The target was a cadherin domain-containing protein from Olea europaea subsp. europaea.

Target sequence, possibly a single domain: MGLIHVCLLNGSQVSLVLIDRSCGYLRFVDTVMKEFSFDPAKVAVTMKYVLNSDLPPITIKSDENVLSYMVLKDMSHDPAKYPIRIEVTTADIEKQPIALSIDVQSNEHGFH

Starting binder sequence: SEKEVIKLIKEFKKELKKRFKEIGLKVYMKAKQDESGKIQIFVNFYVDLDDKELIRKAFKIVDELYEKYFGENEELFEVNIQQISN

The predicted pose of the binder on its target:
């Protein structure tokens, strides 16, 4: 199995790691957590990269997303291309303002 | 409302911890509202990444509870599983 250079960005920290191109999502996350010494009891991560400036960032959250990323890296041949930005979440949702107006419907079928 | 969303997430977390305890895993949960307004839920646990059967059981629990608590509101919620090797 072959290794691919993956550039990881955690704020101002830059790390270039080698990851097996057949790596699944869970090992990918494990590698990221260990590289920055994140404790999964305290933090969660979101991994994103930019394909081009006209598109919103793409999130890596599945085996299929990792496979797509690895194929893209193979085609580019540039170890620094498509760096992955790491976003860290430490707070629970109950401590953050929610902009959603969510009605918990009672299953009553009112017609207005 | 914000309180109803938070209540739903807290009930999910309670059941998640109960079900993970039954398979011998400690589970941790974080959540945030992303830029699109969707609520991202993160389910984290330590596990031997080579223990495929235990991982399968963990994913099944998460899938079942996600459907139970968020299945009618899939456009508002997304669950992300993060497991770390022991």

All structures and binding outcomes described here were predictions, and none had experimental support.

The first mutant, p.Ala31Val with p.Ile55Val and p.Ile84Tyr, was predicted to be about as potent as the starting binder, which remained the working design. Val31, in strand 1, added a backbone hydrogen bond to target Ala91. However, Val55 in helix 2 scarcely reached target Leu26, and Tyr84 in strand 3 lost contact with target Asp30, so gains and losses may have cancelled.

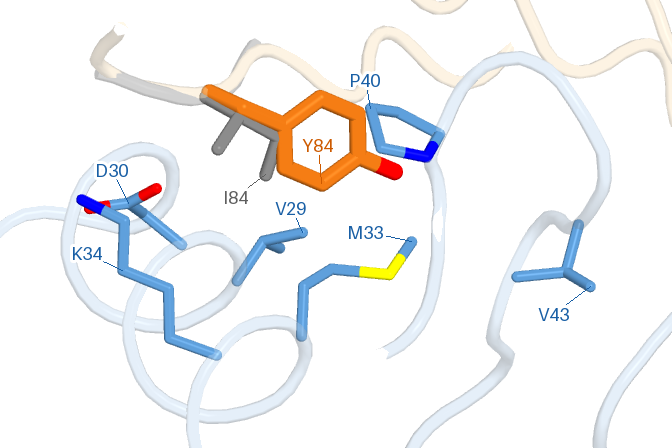
The p.Ile84Tyr change, with the old side chain gray, the new one orange, and target residues including Val29, Met33 and Pro40 blue. In every panel, a dashed line is a polar contact in that particular model; the text follows the consensus of the predictions, so the two can differ.

In terms of predicted binding, p.Phe59Tyr with p.Asn80Leu was an improvement, and this mutant became the working design. Tyr59, in helix 2, gave up packing against target Leu26. In strand 3, Leu80 settled against target Lys61, which asparagine had only grazed. Leucine plausibly suited the hydrocarbon stem of that lysine, although neither change was tested separately.

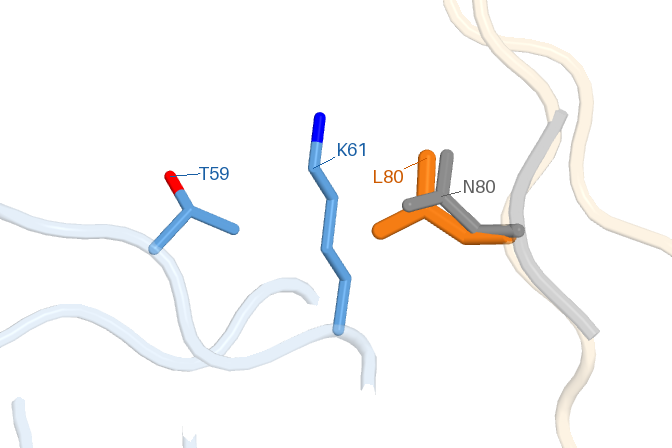
The p.Asn80Leu change beside target Thr59 and Lys61.

The p.Leu76Ala mutant was expected to bind about as tightly as the working design and was not retained. Shortening this loop residue removed its contacts with target Ile102 and Val104, and binder Asn73 let go of target Gln105. These contacts apparently contributed little.

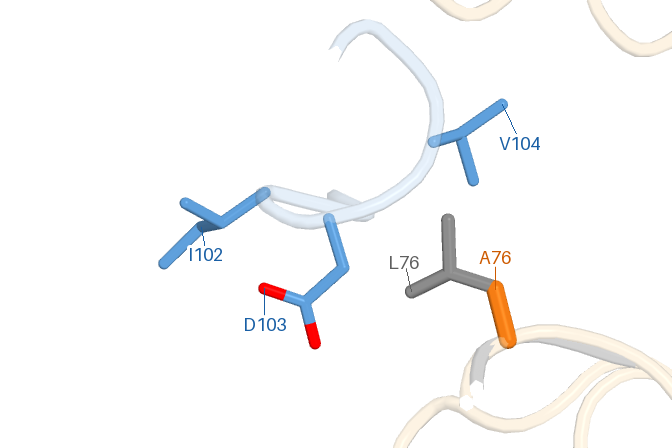
The p.Leu76Ala change near target Ile102, Asp103 and Val104.

With p.Ala31Trp, p.Lys32Asp and p.Phe42Gly, predicted binding became far worse, and no reliable complex emerged. In strand 1, tryptophan may have crowded target Ile93, while aspartate replaced a salt bridge to target Glu87 with a like charge. In strand 2, glycine removed a ring that had rested on target Ala44 and Thr89. Any of these could have been responsible.

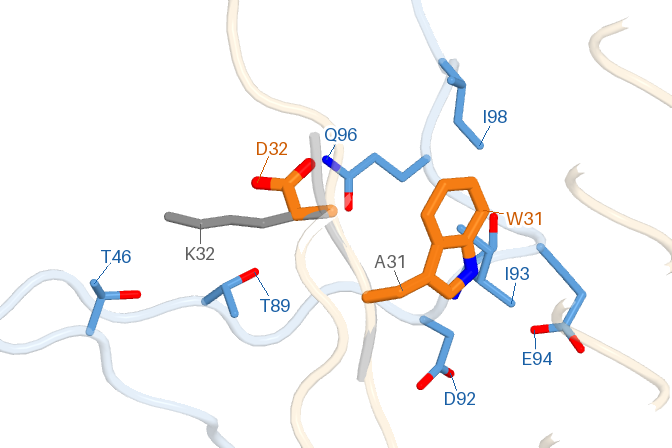
The p.Lys32Asp and p.Ala31Trp changes, laid onto the earlier pose, near target Thr46, Thr89 and Ile93.

Taken alone, p.Val5Ala gave a mutant modelled to bind about as tightly as the working design, which was kept. Val5, in helix 1, had lain against target Ile98 and Val104, whereas alanine merely brushed target Ile102. A new contact between binder Ile39 and target Ile98 may have compensated.

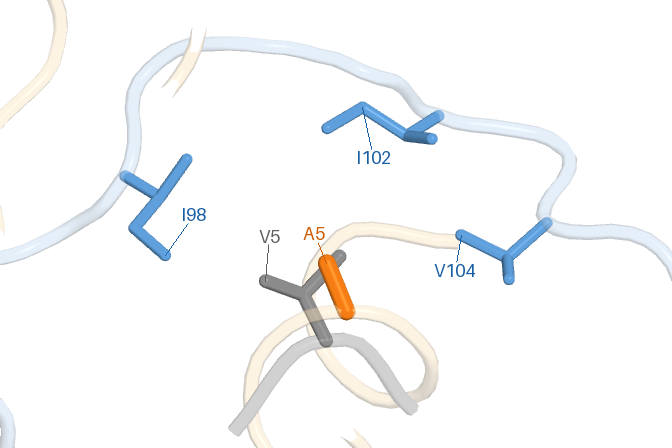
The p.Val5Ala change among target Ile98, Ile102 and Val104.

Together, p.Lys30Ser, p.Lys68Asp and p.Gln82Lys were predicted to render the binder far less potent, and it could not be placed with confidence. Lys30, in strand 1, had paired with target Asp92 and bonded to the backbone of target Thr90, both probably beyond the reach of serine. Gln82, in strand 3, had lain among target Val29, Ala44 and Val45, a nonpolar patch likely to disfavor a charge. Lys68, in helix 2, had no stable contact.

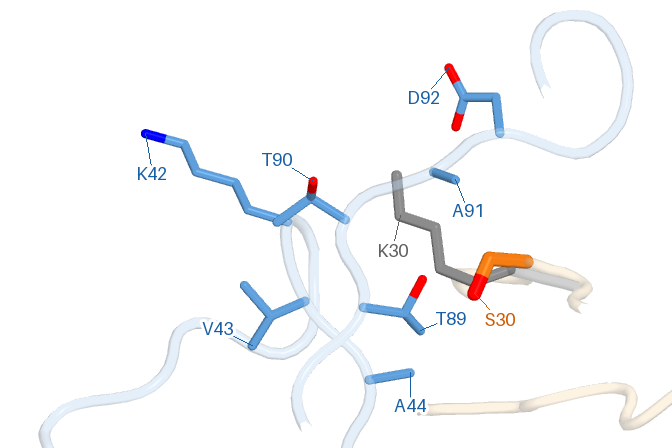
The p.Lys30Ser change, laid onto the earlier pose, near target Lys42, Ala44, Thr90 and Asp92.

For modelled binding, the combination of p.Glu2Lys, p.Gln33Glu and p.Tyr46Pro was a large step backward. The binder shifted, and residue 2 in helix 1 moved from target Ile98 to Ile102 and Asp103. Residue 33 in strand 1 lost its hydrogen bond to the backbone of target Ala99, and residue 46 lost both target Asp39 and Pro40. Proline, lacking an amide hydrogen, may also have disturbed strand 2.

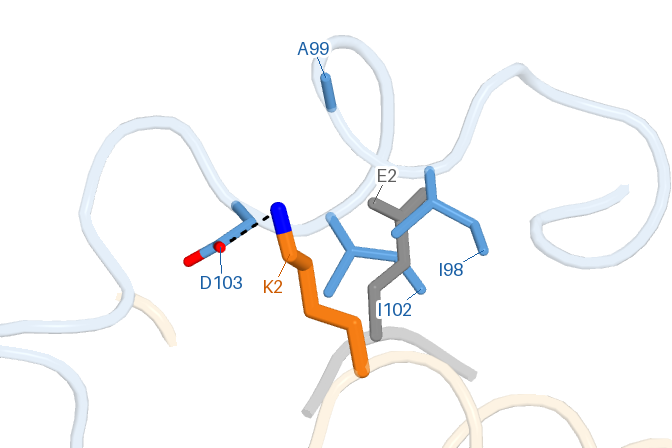
The p.Glu2Lys change near target Ile98, Ile102 and Asp103, with the old binder laid onto the new pose.

A mutant carrying p.Tyr46Glu, p.Phe70Tyr and p.Glu72Ala was expected to bind more weakly than the working design. Glu46 still touched target Pro40 but set a negative charge beside target Asp39, where tyrosine had made a hydrogen bond. Repulsion was therefore a plausible cause, though not an isolated one. Position 70 in helix 2 stayed off the interface, and loop residue Ala72 met target Asn107.

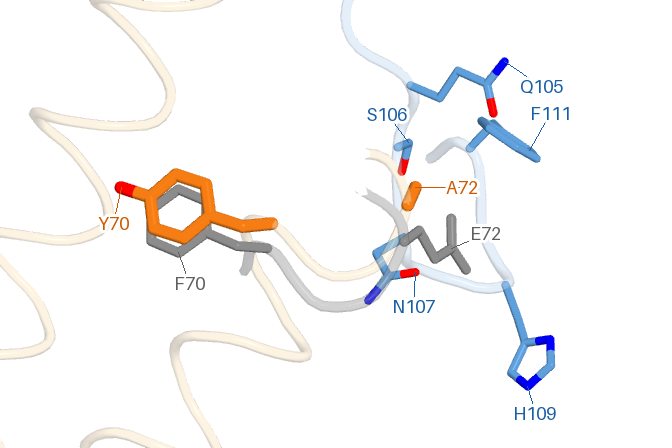
The p.Glu72Ala and p.Phe70Tyr changes, shown with target Gln105, Asn107 and Phe111.

In the case of p.Glu4Gly, predicted binding stayed about where it was, and the change was dropped. This helix 1 glutamate had only skimmed target Val104, Ser106 and Asn107, so there was presumably little to lose when glycine kept just a faint contact with the valine.

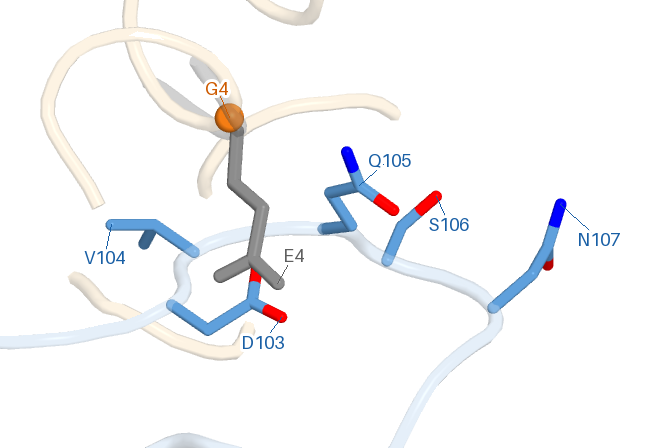
The p.Glu4Gly change near target Val104, Ser106 and Asn107.

Taken as a set, p.Gln33Ser, p.Glu35Lys and p.Ile55Thr gave a mutant computed to bind less tightly than the working design. In a shifted pose, Ser33 touched target Leu100 but lacked the bond to target Ala99. Loop residue 35 lost its salt bridge to target Lys48, consistent with the charge reversal, and Thr55 hardly met target Leu26. The individual costs could not be separated.

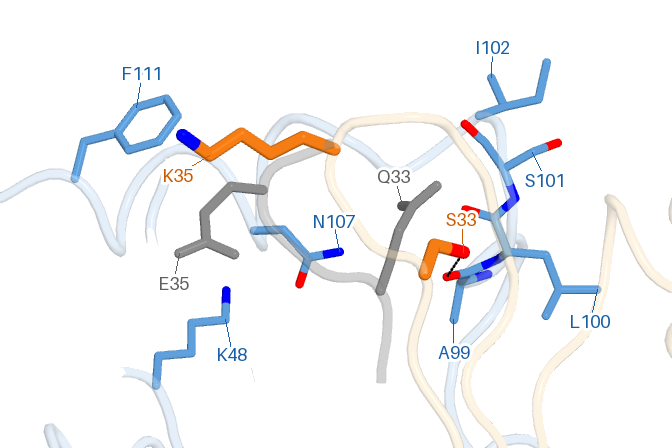
The p.Gln33Ser and p.Glu35Lys changes with target Lys48, Ala99 and Leu100.

The changes p.Lys13Tyr, p.Leu49Gln and p.Ser85Asn were predicted to make the binder less potent. The pose again moved. Loop residue Leu49 had rested on target Leu26, Arg27 and Asp30, whereas the polar glutamine found no lasting partner. In strand 3, Asn85 lost the hydrogen bonds of serine to target Asp30 and Lys34, suggesting that a short hydroxyl side chain fitted better. Position 13 in helix 1 lost only a marginal contact.

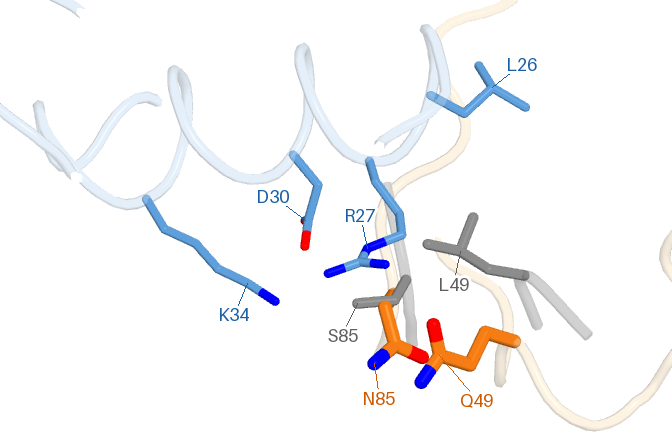
The p.Ser85Asn and p.Leu49Gln changes with target Leu26, Arg27, Asp30 and Lys34.

In terms of computed binding, p.Tyr28Leu with p.Gln83Asn was a major setback, leaving no dependable pose. Tyr28 in strand 1 had covered target Ala41, and Gln83 in strand 3 had touched target Leu26 and bonded to its backbone. Both replacements were shorter and may have fallen out of reach, but the contacts did not explain so large a loss.

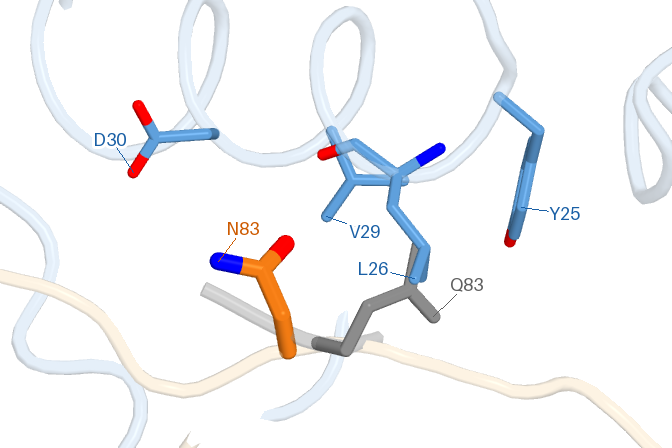
The p.Gln83Asn change, laid onto the earlier pose, near target Tyr25, Leu26 and Val29.

The mutant combining p.Glu2Lys, p.Gln82Leu and p.Ile84Leu was expected to bind about as tightly as the working design and was set aside. Lys2 kept the contact with target Ile98, and Leu84 those with target Met33 and Pro40. Leu82 lost the hydrogen bond to the backbone of target Val45 but nestled among target Tyr25, Val29, Ala44 and Val45, where hydrophobic packing may have made up the difference.

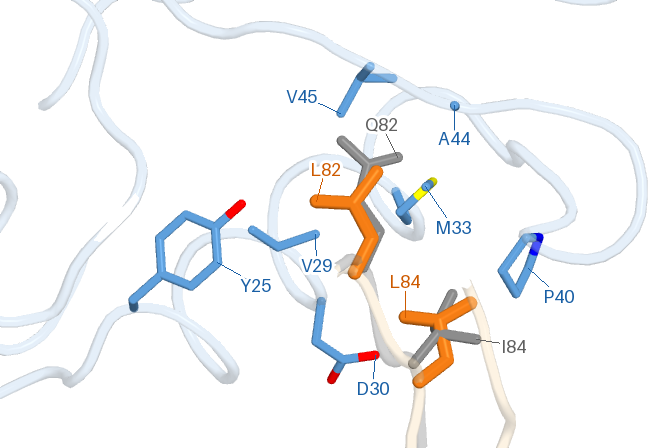
The p.Gln82Leu and p.Ile84Leu changes among target Tyr25, Val29, Met33, Pro40 and Val45.

With p.Ile84Val, predicted binding improved, and the change entered the working design. Valine stayed against target Met33 and Pro40 while releasing target Lys34, and binder Gln82 gained contact with that methionine. The smaller side chain, still branched in the way that favors strands, may have let strand 3 seat more closely.

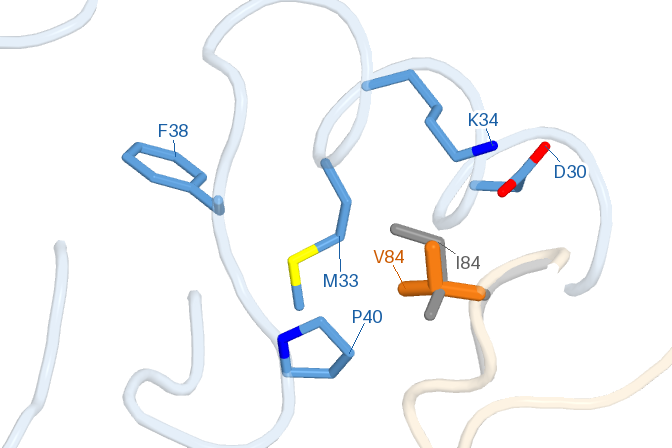
The p.Ile84Val change beside target Met33, Lys34 and Pro40.

As a pair, p.Phe42Ser and p.Tyr59Trp gave a mutant modelled to bind less tightly than the working design. Serine retained little of the phenylalanine's contact with target Ala44, while position 59 remained peripheral with either ring. Lost nonpolar packing at position 42 seemed the likelier cause, although the bulk of tryptophan could not be excluded.

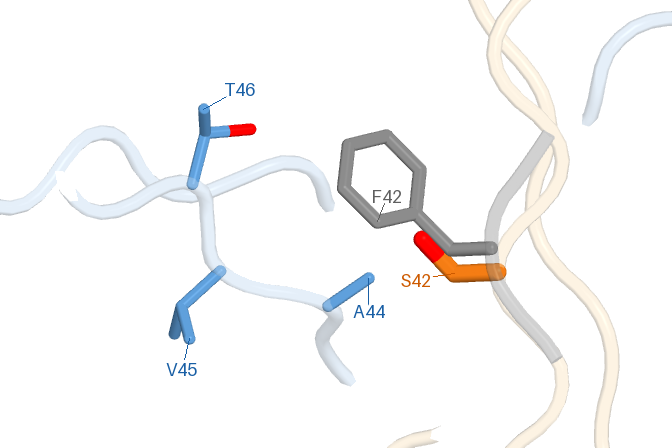
The p.Phe42Ser change opposite target Ala44, Val45 and Thr46.

The p.Lys32Glu change was predicted to leave the binder less potent. Glutamate formed a hydrogen bond with target Thr89 but forfeited the salt bridge to target Glu87. Because this change was made alone, it gave more direct grounds for inferring that the site preferred a positive charge.

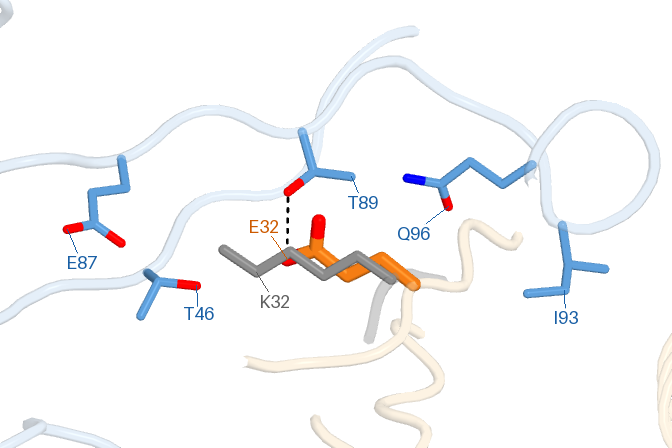
The p.Lys32Glu change near target Thr46, Glu87 and Thr89.

For predicted binding, p.Glu2Lys with p.Glu72Gln and p.Ser85Thr was a step forward, and all three joined the working design. Thr85 preserved the hydrogen bonds to target Asp30 and Lys34 and added packing against the aspartate, plausibly through its extra methyl group. Gln72 came to rest on target Gln105, while Lys2 still touched target Ile98 but made no bond to its backbone. No single change could be credited.

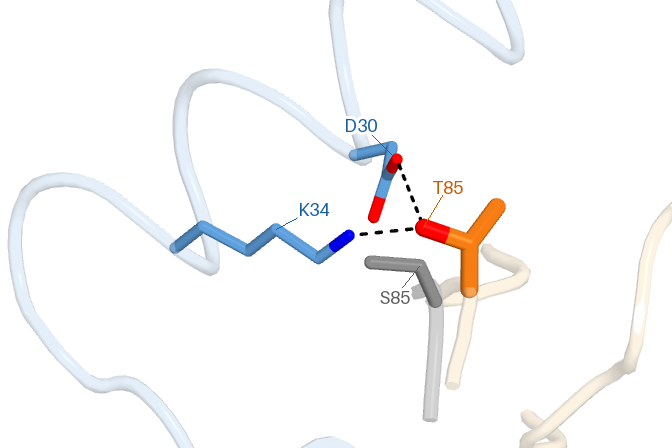
The p.Ser85Thr change beside target Asp30 and Lys34.

A mutant bearing p.Lys2Arg, p.Glu35Ala and p.Gln83Ala was expected to bind about as tightly as the working design and was not adopted. Arg2 and Ala83 maintained contact with target Ile98 and Leu26, respectively. Ala35 lost the salt bridge to target Lys48, perhaps offset by renewed packing of binder Leu49. The tolerance of alanine at position 83 argued against length alone explaining the earlier result with asparagine.

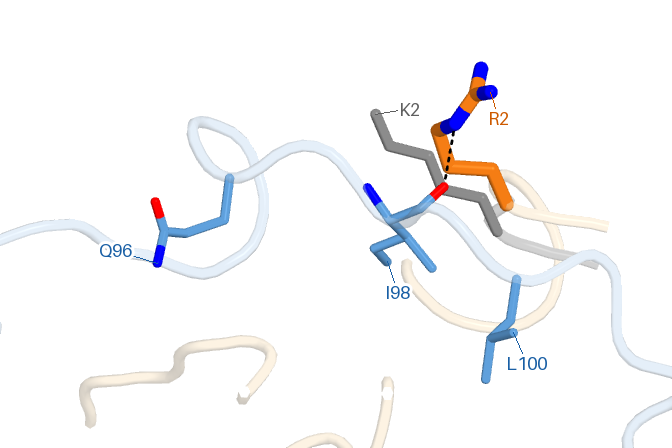
The p.Lys2Arg change near target Gln96, Ile98 and Leu100.

The best design overall carried p.Glu2Lys, p.Phe59Tyr, p.Glu72Gln, p.Asn80Leu, p.Ile84Val and p.Ser85Thr. It was predicted to bind far better than the starting binder, through a confidently modelled interface.

Final binder sequence: SKKEVIKLIKEFKKELKKRFKEIGLKVYMKAKQDESGKIQIFVNFYVDLDDKELIRKAYKIVDELYEKYFGQNEELFEVLIQQVTN

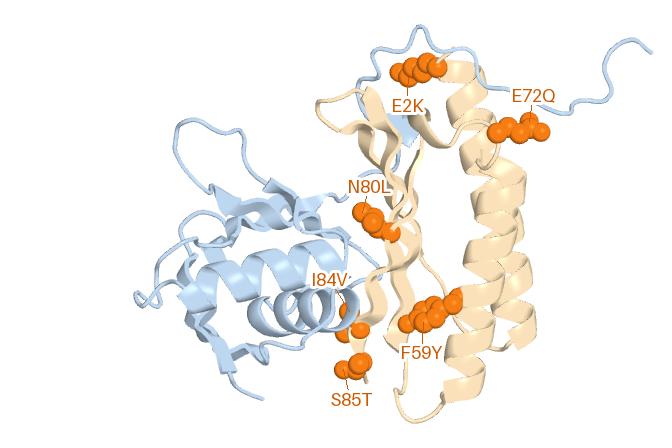
The whole final complex, with the target pale blue, the binder pale orange, and side chains that differ from the start as orange spheres.

The predictions favored an interface carried by the binder's three strands. In strand 3, they preferred a compact valine at position 84 against target Met33 and Pro40, the only gain traced to one change. Grouped changes supported a small hydroxyl residue at 85 for target Asp30 and Lys34, leucine at 80 against target Lys61, and uncharged glutamine or leucine at 82. In strands 1 and 2, the predictions favored Lys32 opposite target Glu87 and, less certainly, Tyr28 on target Ala41, Lys30 reaching target Thr90, Gln33 bonding to target Ala99, Phe42 on target Ala44 and Tyr46 bonding to target Asp39. Binder positions 4, 5 and 76 tolerated smaller side chains. The clearest feature to avoid was an acid at 32, while the grouped mutants also cautioned against glutamate or proline at 46, lysine at 82, and very small residues at 30 or 42.